The target is a leucine-rich repeat domain-containing protein from Blautia obeum.

Target sequence: MSSVKVGRSVRLIGKQCFYGCKKLRTLNIQSPGLSQKYTGSNAFKGTPAKMKVYVPRKQAKNYKKLFLKRGMRKTVTFKGIR

Starting antibody Fv, numbered sequentially along each chain: VH: QVQLQQSGAELARPGASVKLSCKASGYTFTFLIISWVKQRTGQGLEWIGENFIYIGVTYHNEKFRGKATLTADKSSSTAYVQLSSLTSEDSAVYFCARLPDTGGSAYWGQGTLVTVSA VL: DVLMTQTPLSLPVSLGDQASISCRSSQSLLDTQGNNYLEWYLQKPGQSPKLLIYKGSNRASGVPDRFSGSGSGTDFTLKISRVEAEDLGVYYCFQQLEESSTFGGGTKLEIK

Backbone model:
């Protein structure tokens, strides 16, 4: 799975949802409603160092902090869209 | 206006099980989380857990793991809590609630009294 | 689990007094966005709890401005500037920062 879209209405990302997804290259987060409570532990642990993460522009700083807390590598590229 | 309507009072024997319901109404929901809260007479509130009605995911207070099982019927927007292996410690009022998530609104059911007696 | 400690357990007042209730959490309640996931509820006898304050300091709709919430991280305070008879009951703080949520033990606001 090299590309994943998280739709606009998604409010929950489960524990370890993308755990160990080494082939993940592009993550398109359309949802503006992600929160710490509902973004599960280690959701992004084991995802690649080289990955592009597209997020709503208003959420870019907040989602970067959140996804790092949930195991995403600091080396990934975050790009705010819209 | 959002309403949470809970099922009626339950009288049960030790060792039995009861299943309490909480029906949400008032508008069409696209996202609904129902929390369950226990209150013994004269005591404080205890969070039991919550159920993401349309997704089927639950979060639990570890104290209630094995005691309370949270389920739902998404076609009727109804949440359930089943209490198993009842003892006198389970005698309480059980509330359902839709607690604040991104907005500043909370909605509570009226509560269901469960009485466990021999 | 996050432990929530309320003080005092009972707060006797005269009508018109200022009242102050403390809630302390064993872990910070700040999320990655800087919001405190701390709520205050009032429960009157025989009634369901009612929301007063959410995210630490925001008054819920219809809540009088004599109620204010303050604090951040681990220490939170609910203040009532002039207690009225309708304010009597038990106050609970509640955290919902992570998967497991916790109520404080409650503070009973009652007449001296």
């Amino acid at each position: 799975m090299s590309s994943v879209k998280v739709g606009r209405s998604v409010r929950l990302i489960g524990k370890q949802c993308f755990y160990g997804c080494k082939k993940l290259r592009t993550l398109n987060i359309q949802s503006p409603g992600l929160s710490q409570k509902y973004t599960g532990s280690n959701a992004f642990k084991g995802t690649p160092a080289k990955m592009k993460v597209y997020v709503p522009r208003k959420q870019a700083k907040n989602y970067k902090k959140l996804f790092l807390k949930r195991g995403m590598r600091k080396t990934v590229t975050f790009k705010g869209i819209r | 206006q959002v309403q949470l309507q809970q099922s009626g009072a339950e009288l049960a024997r030790p060792g039995a099980s009861v299943k309490l319901s909480c029906k949400a109404s008032g508008y069409t929901f696209t996202f609904l989380i129902i929390s369950w809260v226990k209150q013994r007479t004269g005591q404080g509130l205890e969070w039991i857990g919550e159920n993401f009605i349309y997704i089927g995911v639950t979060y639990h207070n570890e104290k209630f793991r094995g005691k309370a099982t949270l389920t739902a019927d998404k076609s009727s927007s109804t949440a359930y809590v089943q209490l198993s292996s009842l003892t006198s410690e389970d005698s309480a009022v059980y509330f359902c609630a839709r607690l604040p998530d991104t907005g500043g609104s909370a909605y509570w059911g009226q509560g269901t009294l469960v009485t466990v007696s021999a | 689990d996050v432990l929530m400690t309320q003080t005092p357990l009972s707060l006797p007042v005269s009508l018109g007094d200022q009242a102050s209730i403390s809630c302390r959490s064993s872990q910070s309640l700040l999320d990655t966005q800087g919001n405190n996931y701390l709520e205050w509820y009032l429960q009157k006898p025989g009634q369901s709890p009612k929301l007063l304050i959410y995210k630490g300091s925001n008054r819920a709709s219809g809540v009088p401005d004599r109620f204010s919430g303050s604090g951040s991280g681990t220490d939170f305070t609910l203040k009532i500037s002039r207690v009225e008879a309708e304010d009597l009951g038990v106050y609970y703080c509640f955290q919902q920062l992570e998967e497991s949520s916790t109520f404080g033990g409650g503070t009973k606001l009652e007449i001296k």

All structures and binding outcomes here are computed predictions, and none has been measured.

## Step 1

Heavy F31G/I33V and light T32I/E99D alter residues that meet target Arg11, Tyr38, Gln36 and Lys15 respectively; light Thr32 also touches the target's Lys65/Leu66/Lys69 helix. Together they greatly impair predicted binding, so the starting design remains the parent, the best design so far. No reliable pose emerges to separate their effects.

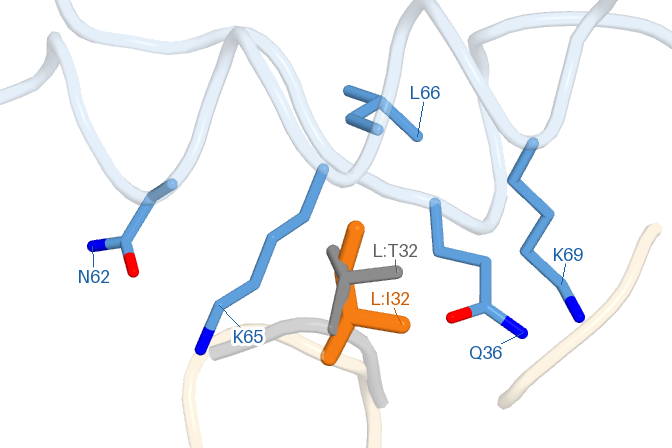
Light T32I near target Gln36, Lys65, Leu66 and Lys69, with the old side chain gray, the new one orange and target residues blue. Each close-up shows one of several predicted models, with close polar atoms joined by dashes; the description keeps to bonds found in a majority of the models.

## Step 2

Heavy V57I changes a contact with target Leu12, while light D31L/T32K/E98G replaces residues around target Gln36, including Glu98's salt bridge to target Arg70. Predicted affinity is sharply reduced, and the pose is uncertain. Removing acids and adding lysine may suit this basic surface poorly.

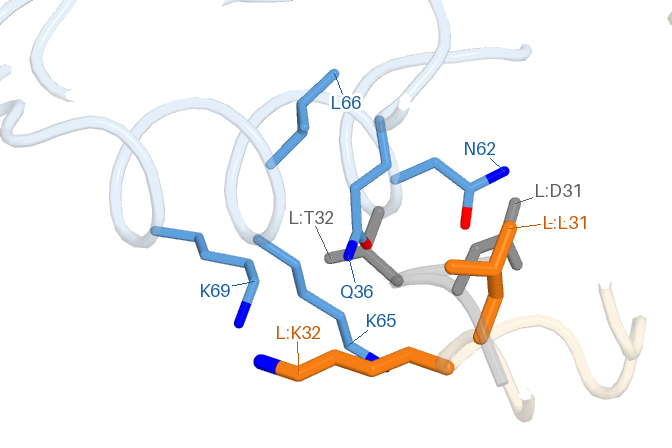
Light T32K and D31L laid onto the parent's pose, near target Gln36, Lys65 and Lys69.

## Step 3

Heavy F52L shrinks a side chain lying against target Leu12 and Tyr38, and light E98D shortens the acid reaching target Gln36 and Arg70. Modelled binding drops steeply. Both mutations are conservative, and without a dependable pose the loss goes unexplained.

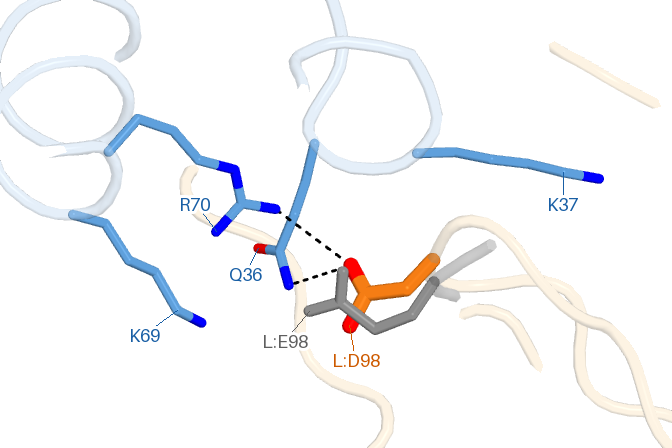
Light E98D near target Gln36 and Arg70.

## Step 4

Light D31L/T32W puts larger, hydrophobic side chains where CDR-L1 meets target Gln36 and the helix. The variant is predicted to be a much looser binder, with no settled placement. Tryptophan may crowd the helix, or Asp31's polarity may be missed.

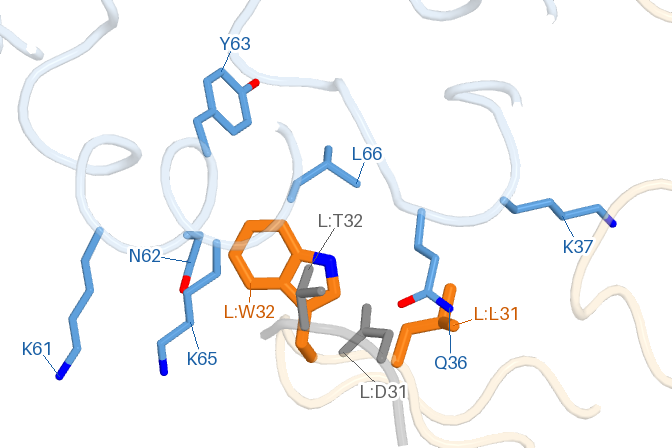
Light T32W and D31L near target Gln36, Asn62, Lys65 and Leu66.

## Step 5

Heavy I33V/F52L/D101Y and light E98D revisit step 3's pair, also trimming Ile33 beside target Tyr38 and replacing Asp101, which pairs with target Arg11. The computed outcome is an improvement, and this becomes the parent.

Heavy Tyr101 lies against target Ser35, Lys37 and Tyr38 and hydrogen-bonds to the Lys37 backbone. Heavy Leu52 and light Asp98 keep their predecessors' partners, while heavy Val33 only grazes Tyr38 and light Glu99 loses its salt bridge to target Lys15. The difference from step 3 lies in I33V, D101Y or both, with the tyrosine's broad contact the likelier cause.

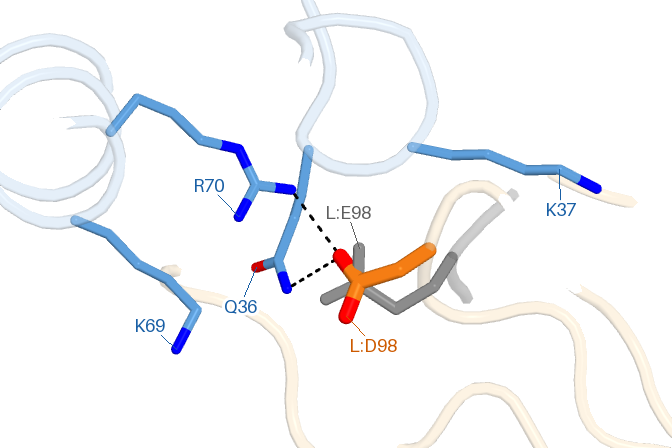
Light E98D beside target Gln36, Lys37 and Arg70.

## Step 6

Heavy F31V/L52I/Y101E changes side chains surrounding target Tyr38, and light D98T removes the acid facing target Arg70. Predicted affinity decreases greatly, and no trustworthy pose remains. Losing aromatic surface along with a salt bridge could account for it.

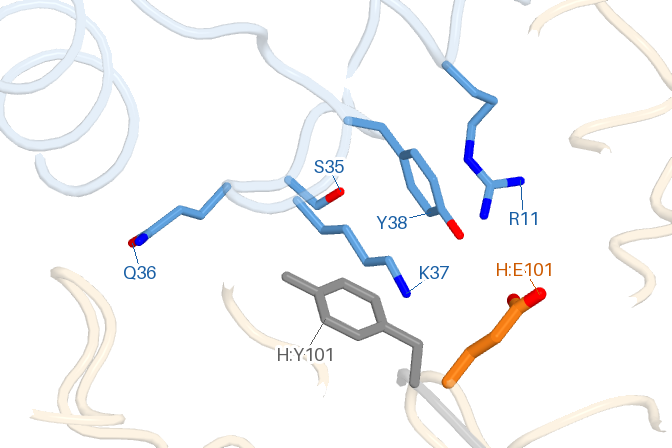
Heavy Y101E laid onto the parent's pose, near target Ser35, Lys37 and Tyr38.

## Step 7

Heavy L52F restores the ring at target Leu12 and Tyr38, while light T32R/Q96K/D98N alters hydrogen-bonding partners of target Gln36 and Lys37. Predicted binding hardly moves, and the parent stays.

The antibody docks differently, however. Heavy Phe52 meets target Arg8 and Pro32, and light Arg32, Lys96 and Asn98 meet target Phe18, Ser9 and Arg8 respectively. The tie therefore says little about tolerance at the original site.

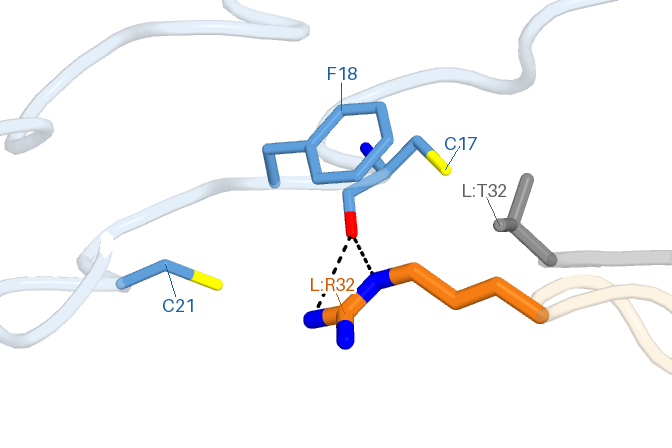
Light T32R near target Cys17, Phe18 and Cys21, with the parent laid onto the new pose.

## Step 8

Heavy G56N changes a residue with no steady target contact, and light Q33R lengthens one touching target Asn62. The variant is predicted to be affinity-neutral and is not kept. Heavy Asn56 finds no lasting partner. Light Arg33 keeps Asn62 and hydrogen-bonds to target Gln59 and the Leu34 backbone, bonds that may add little when competing with water.

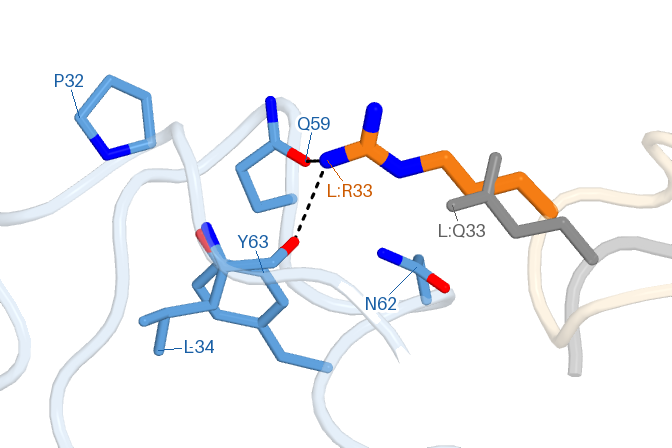
Light Q33R near target Leu34, Gln59 and Asn62.

## Step 9

Heavy F31L/E50M/L52Y/Y59I changes residues that all touch target Tyr38; Glu50 also forms a salt bridge with target Lys37. Modelled binding falls heavily, leaving no credible pose. Methionine cannot replace the acid's bonds, and the lost rings at 31 and 59 may compound the damage.

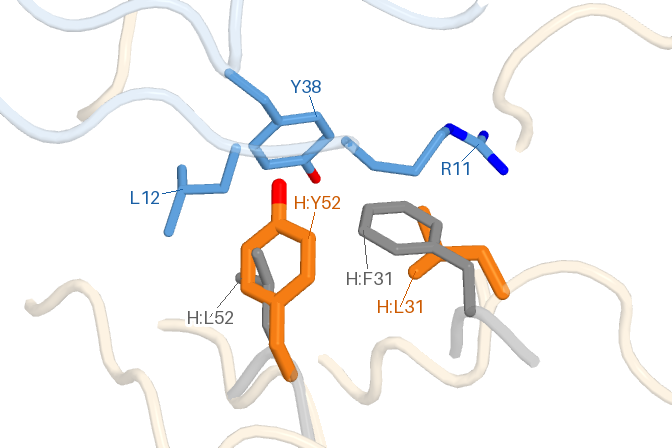
Heavy F31L and L52Y laid onto the parent's pose, near target Arg11, Leu12 and Tyr38.

## Step 10

Heavy Y101R replaces the ring against target Ser35, Lys37 and Tyr38, and light D98E lengthens the acid at target Gln36 and Arg70. The result is predicted to be neither tighter nor looser, so the parent stands. Heavy Arg101 touches only Lys37. Light Glu98 keeps both partners and adds a backbone hydrogen bond to Lys37, possibly offsetting the lost ring.

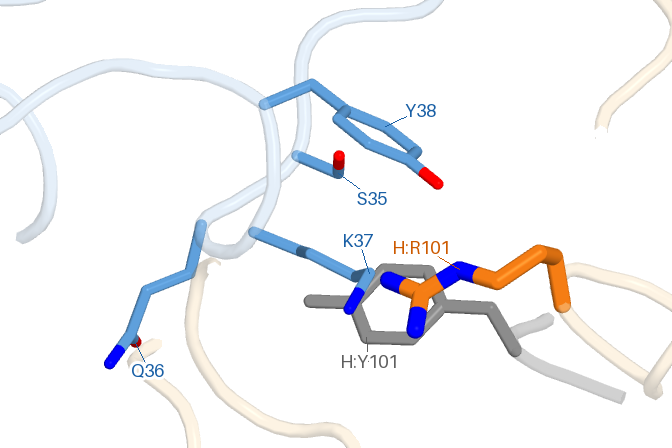
Heavy Y101R near target Ser35, Lys37 and Tyr38.

## Step 11

Heavy F29D/T102D introduces acids at positions with no steady target contact. Predicted engagement improves, and both mutations pass into the new parent.

Heavy Asp29 forms a salt bridge with target Arg11, which lost its earlier acidic partner in step 5, and light Glu99 regains its bridge to target Lys15. Heavy Asp102 has no lasting contact, though its charge may help near a basic target.

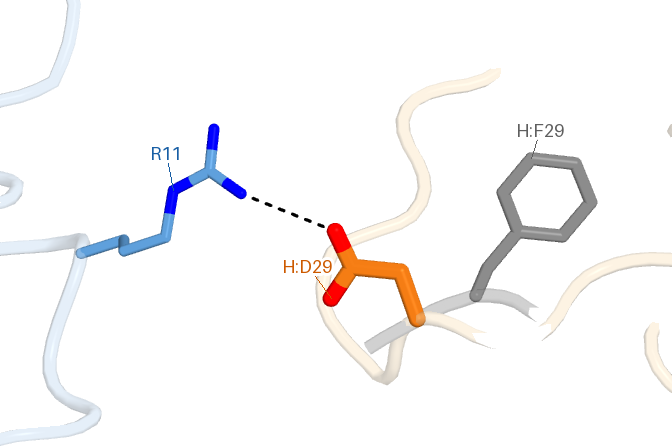
Heavy F29D beside target Arg11.

## Step 12

Heavy Y101H puts a smaller ring at target Ser35, Lys37 and Tyr38, and light D31G removes a side chain touching target Gln36. Computed affinity decreases substantially. Heavy His101 retains only Tyr38, and light Gly31 scarcely reaches Gln36. Step 10 tolerated losing the tyrosine, which hints that light Asp31 matters here.

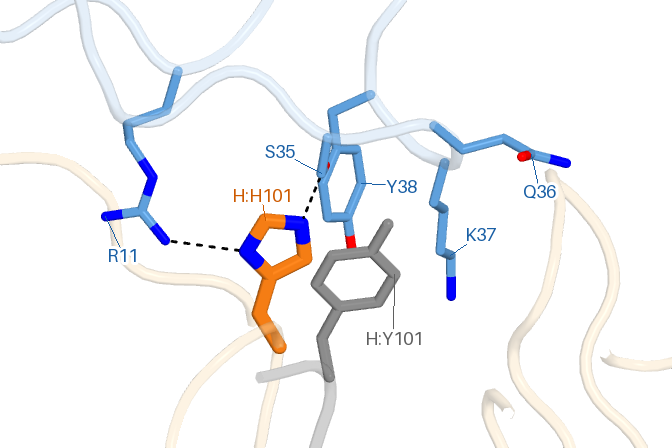
Heavy Y101H near target Ser35, Lys37 and Tyr38.

## Step 13

Heavy I55L reshapes a contact with target Leu12, and light E99P removes the salt bridge to target Lys15. The pair leaves predicted binding about where it was and is not kept. Heavy Leu55 still meets Leu12, while light Pro99 rests against target Lys37. The Lys15 bridge appears dispensable.

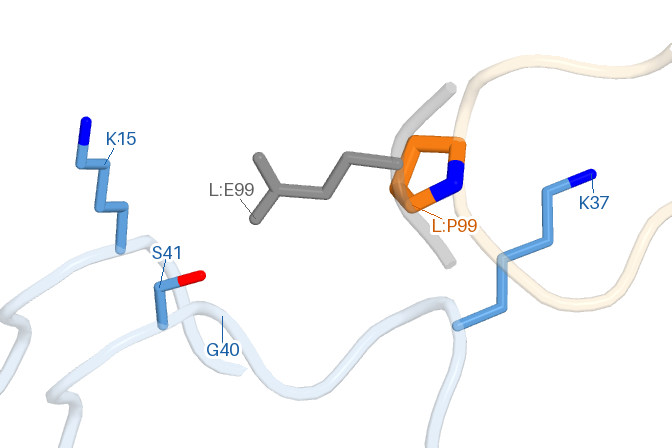
Light E99P near target Lys15 and Lys37.

## Step 14

Heavy L52G deletes the side chain against target Leu12 and Tyr38, and light Q33R returns at target Asn62. The combination is predicted to enhance affinity and becomes the parent.

Heavy Gly52 has no steady contact, but heavy Val33 and Val57 now press against Tyr38, and heavy Tyr59 hydrogen-bonds to the target Lys37 backbone. Light Arg33 simply touches Asn62. The space left by leucine may let its neighbours close in. Q33R's neutral showing in step 8 fits that reading, although the parent and accompanying mutation differed.

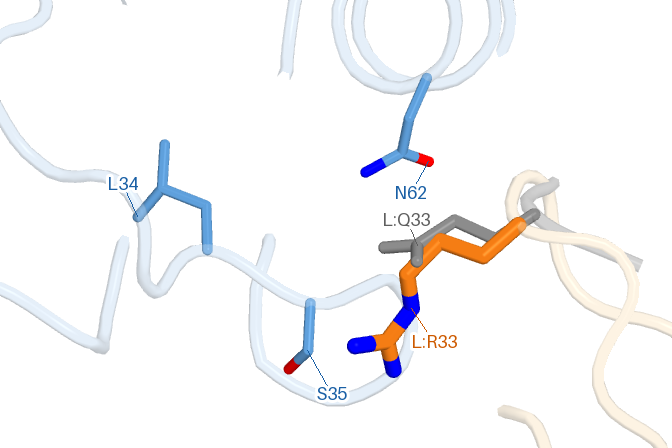
Light Q33R near target Leu34, Ser35 and Asn62.

## Step 15

Heavy F31V removes the ring spanning target Arg11 and Tyr38, and light D31P replaces the acid beside target Gln36. Predicted binding drops sharply, with no convincing pose. Valine probably cannot span that gap, and proline may distort CDR-L1.

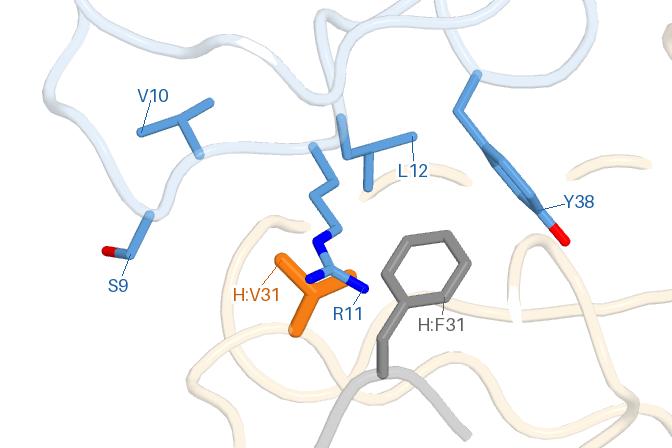
Heavy F31V near target Arg11, Leu12 and Tyr38.

## Step 16

Heavy D29T removes the acid paired with target Arg11. Light T32D replaces a threonine that now hydrogen-bonds to target Gln36 and Asn62 and touches Lys65 and Leu66. The variant is expected to bind far more loosely.

Heavy Thr29 loses Arg11. Light Asp32 gains a salt bridge to target Lys69 but gives up Asn62 and Leu66, so the new charge pair apparently cannot cover the losses.

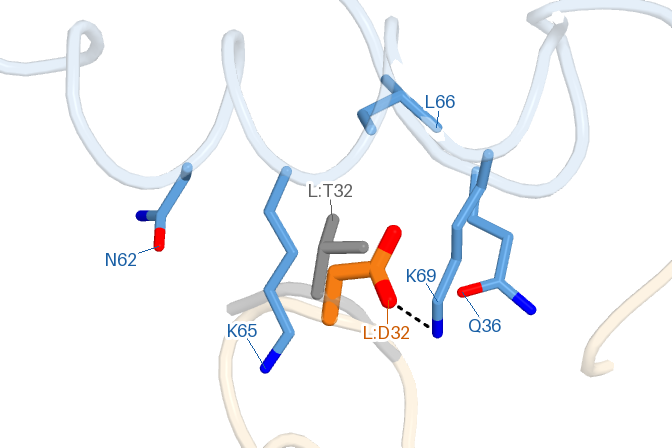
Light T32D near target Gln36, Asn62, Leu66 and Lys69.

## Step 17

Light T32H/S101K enlarges both that threonine and a serine that only brushes target Lys37. The predicted outcome is a large loss. Light His32 keeps its backbone bond to target Gln36 but no longer hydrogen-bonds to Asn62, and light Lys101 finds no steady partner. Heavy Glu50, Tyr59 and Tyr101 all lose interactions with Lys37, perhaps because the added lysine repels it.

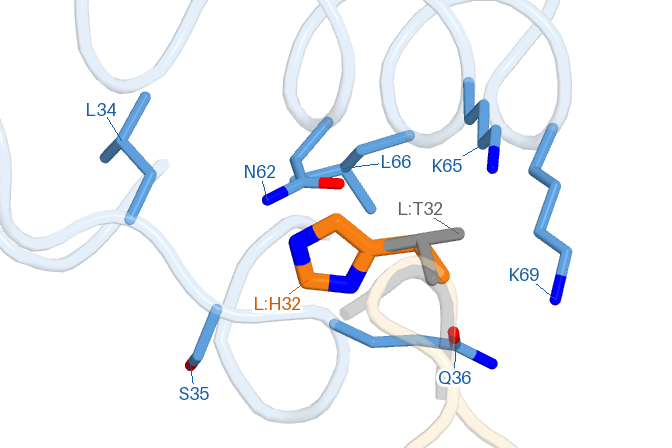
Light T32H near target Ser35, Gln36, Asn62 and Leu66.

## Step 18

Heavy F31A truncates the ring at target Arg11 and Tyr38, and light E99S shortens a residue now hydrogen-bonded to target Ser41. Predicted affinity decreases greatly. Heavy Ala31 keeps only Arg11, heavy Val33 also loses Tyr38, and light Ser99 has no steady contact. Since position 99 tolerated proline earlier, the missing ring is the likelier cause.

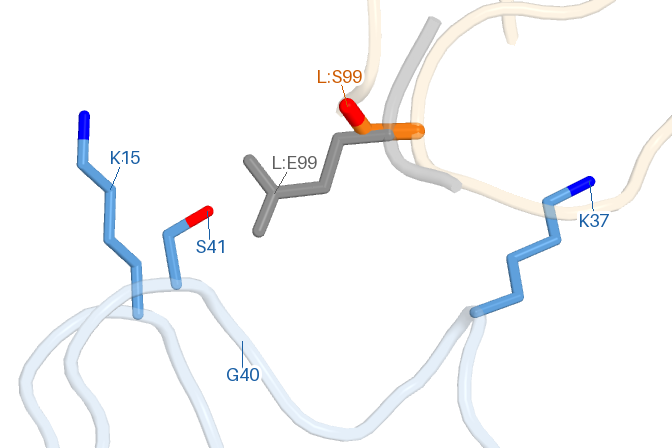
Light E99S near target Lys15, Lys37 and Ser41.

## Final design

The best design comes from step 14 and carries heavy F29D/I33V/F52G/D101Y/T102D and light Q33R/E98D. It is predicted to bind far better than the start, with a confidently modelled interface.

Final sequence: VH: QVQLQQSGAELARPGASVKLSCKASGYTDTFLVISWVKQRTGQGLEWIGENGIYIGVTYHNEKFRGKATLTADKSSSTAYVQLSSLTSEDSAVYFCARLPYDGGSAYWGQGTLVTVSA VL: DVLMTQTPLSLPVSLGDQASISCRSSQSLLDTRGNNYLEWYLQKPGQSPKLLIYKGSNRASGVPDRFSGSGSGTDFTLKISRVEAEDLGVYYCFQQLDESSTFGGGTKLEIK

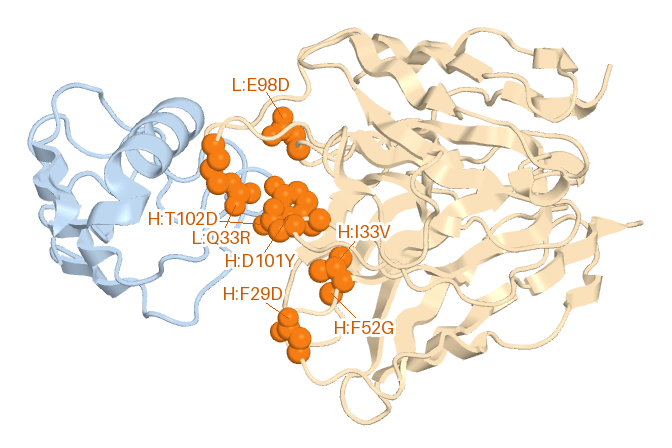
The final complex, with the target pale blue, the binder pale orange and side chains that differ from the start as orange spheres.

The predictions favor enclosing target Lys37 and Tyr38 with aromatics at heavy 31, 59 and 101 and valines at heavy 33 and 57, with glycine leaving room at heavy 52. They also favor acids facing the target's basic residues: heavy Asp29 at Arg11, heavy Glu50 at Lys37, and aspartate or glutamate at light 98 for Arg70. Light Asp31 and the small, polar Thr32 suit target Gln36 and the neighbouring helix. Heavy 55 and 56 and light 33 appear more forgiving.

The predictions argue against shrinking heavy Phe31, replacing light Asp31, putting bulk or charge at light 32 in this pose, or adding lysine at light 101. Every step combines mutations, so these preferences for individual positions remain inferences.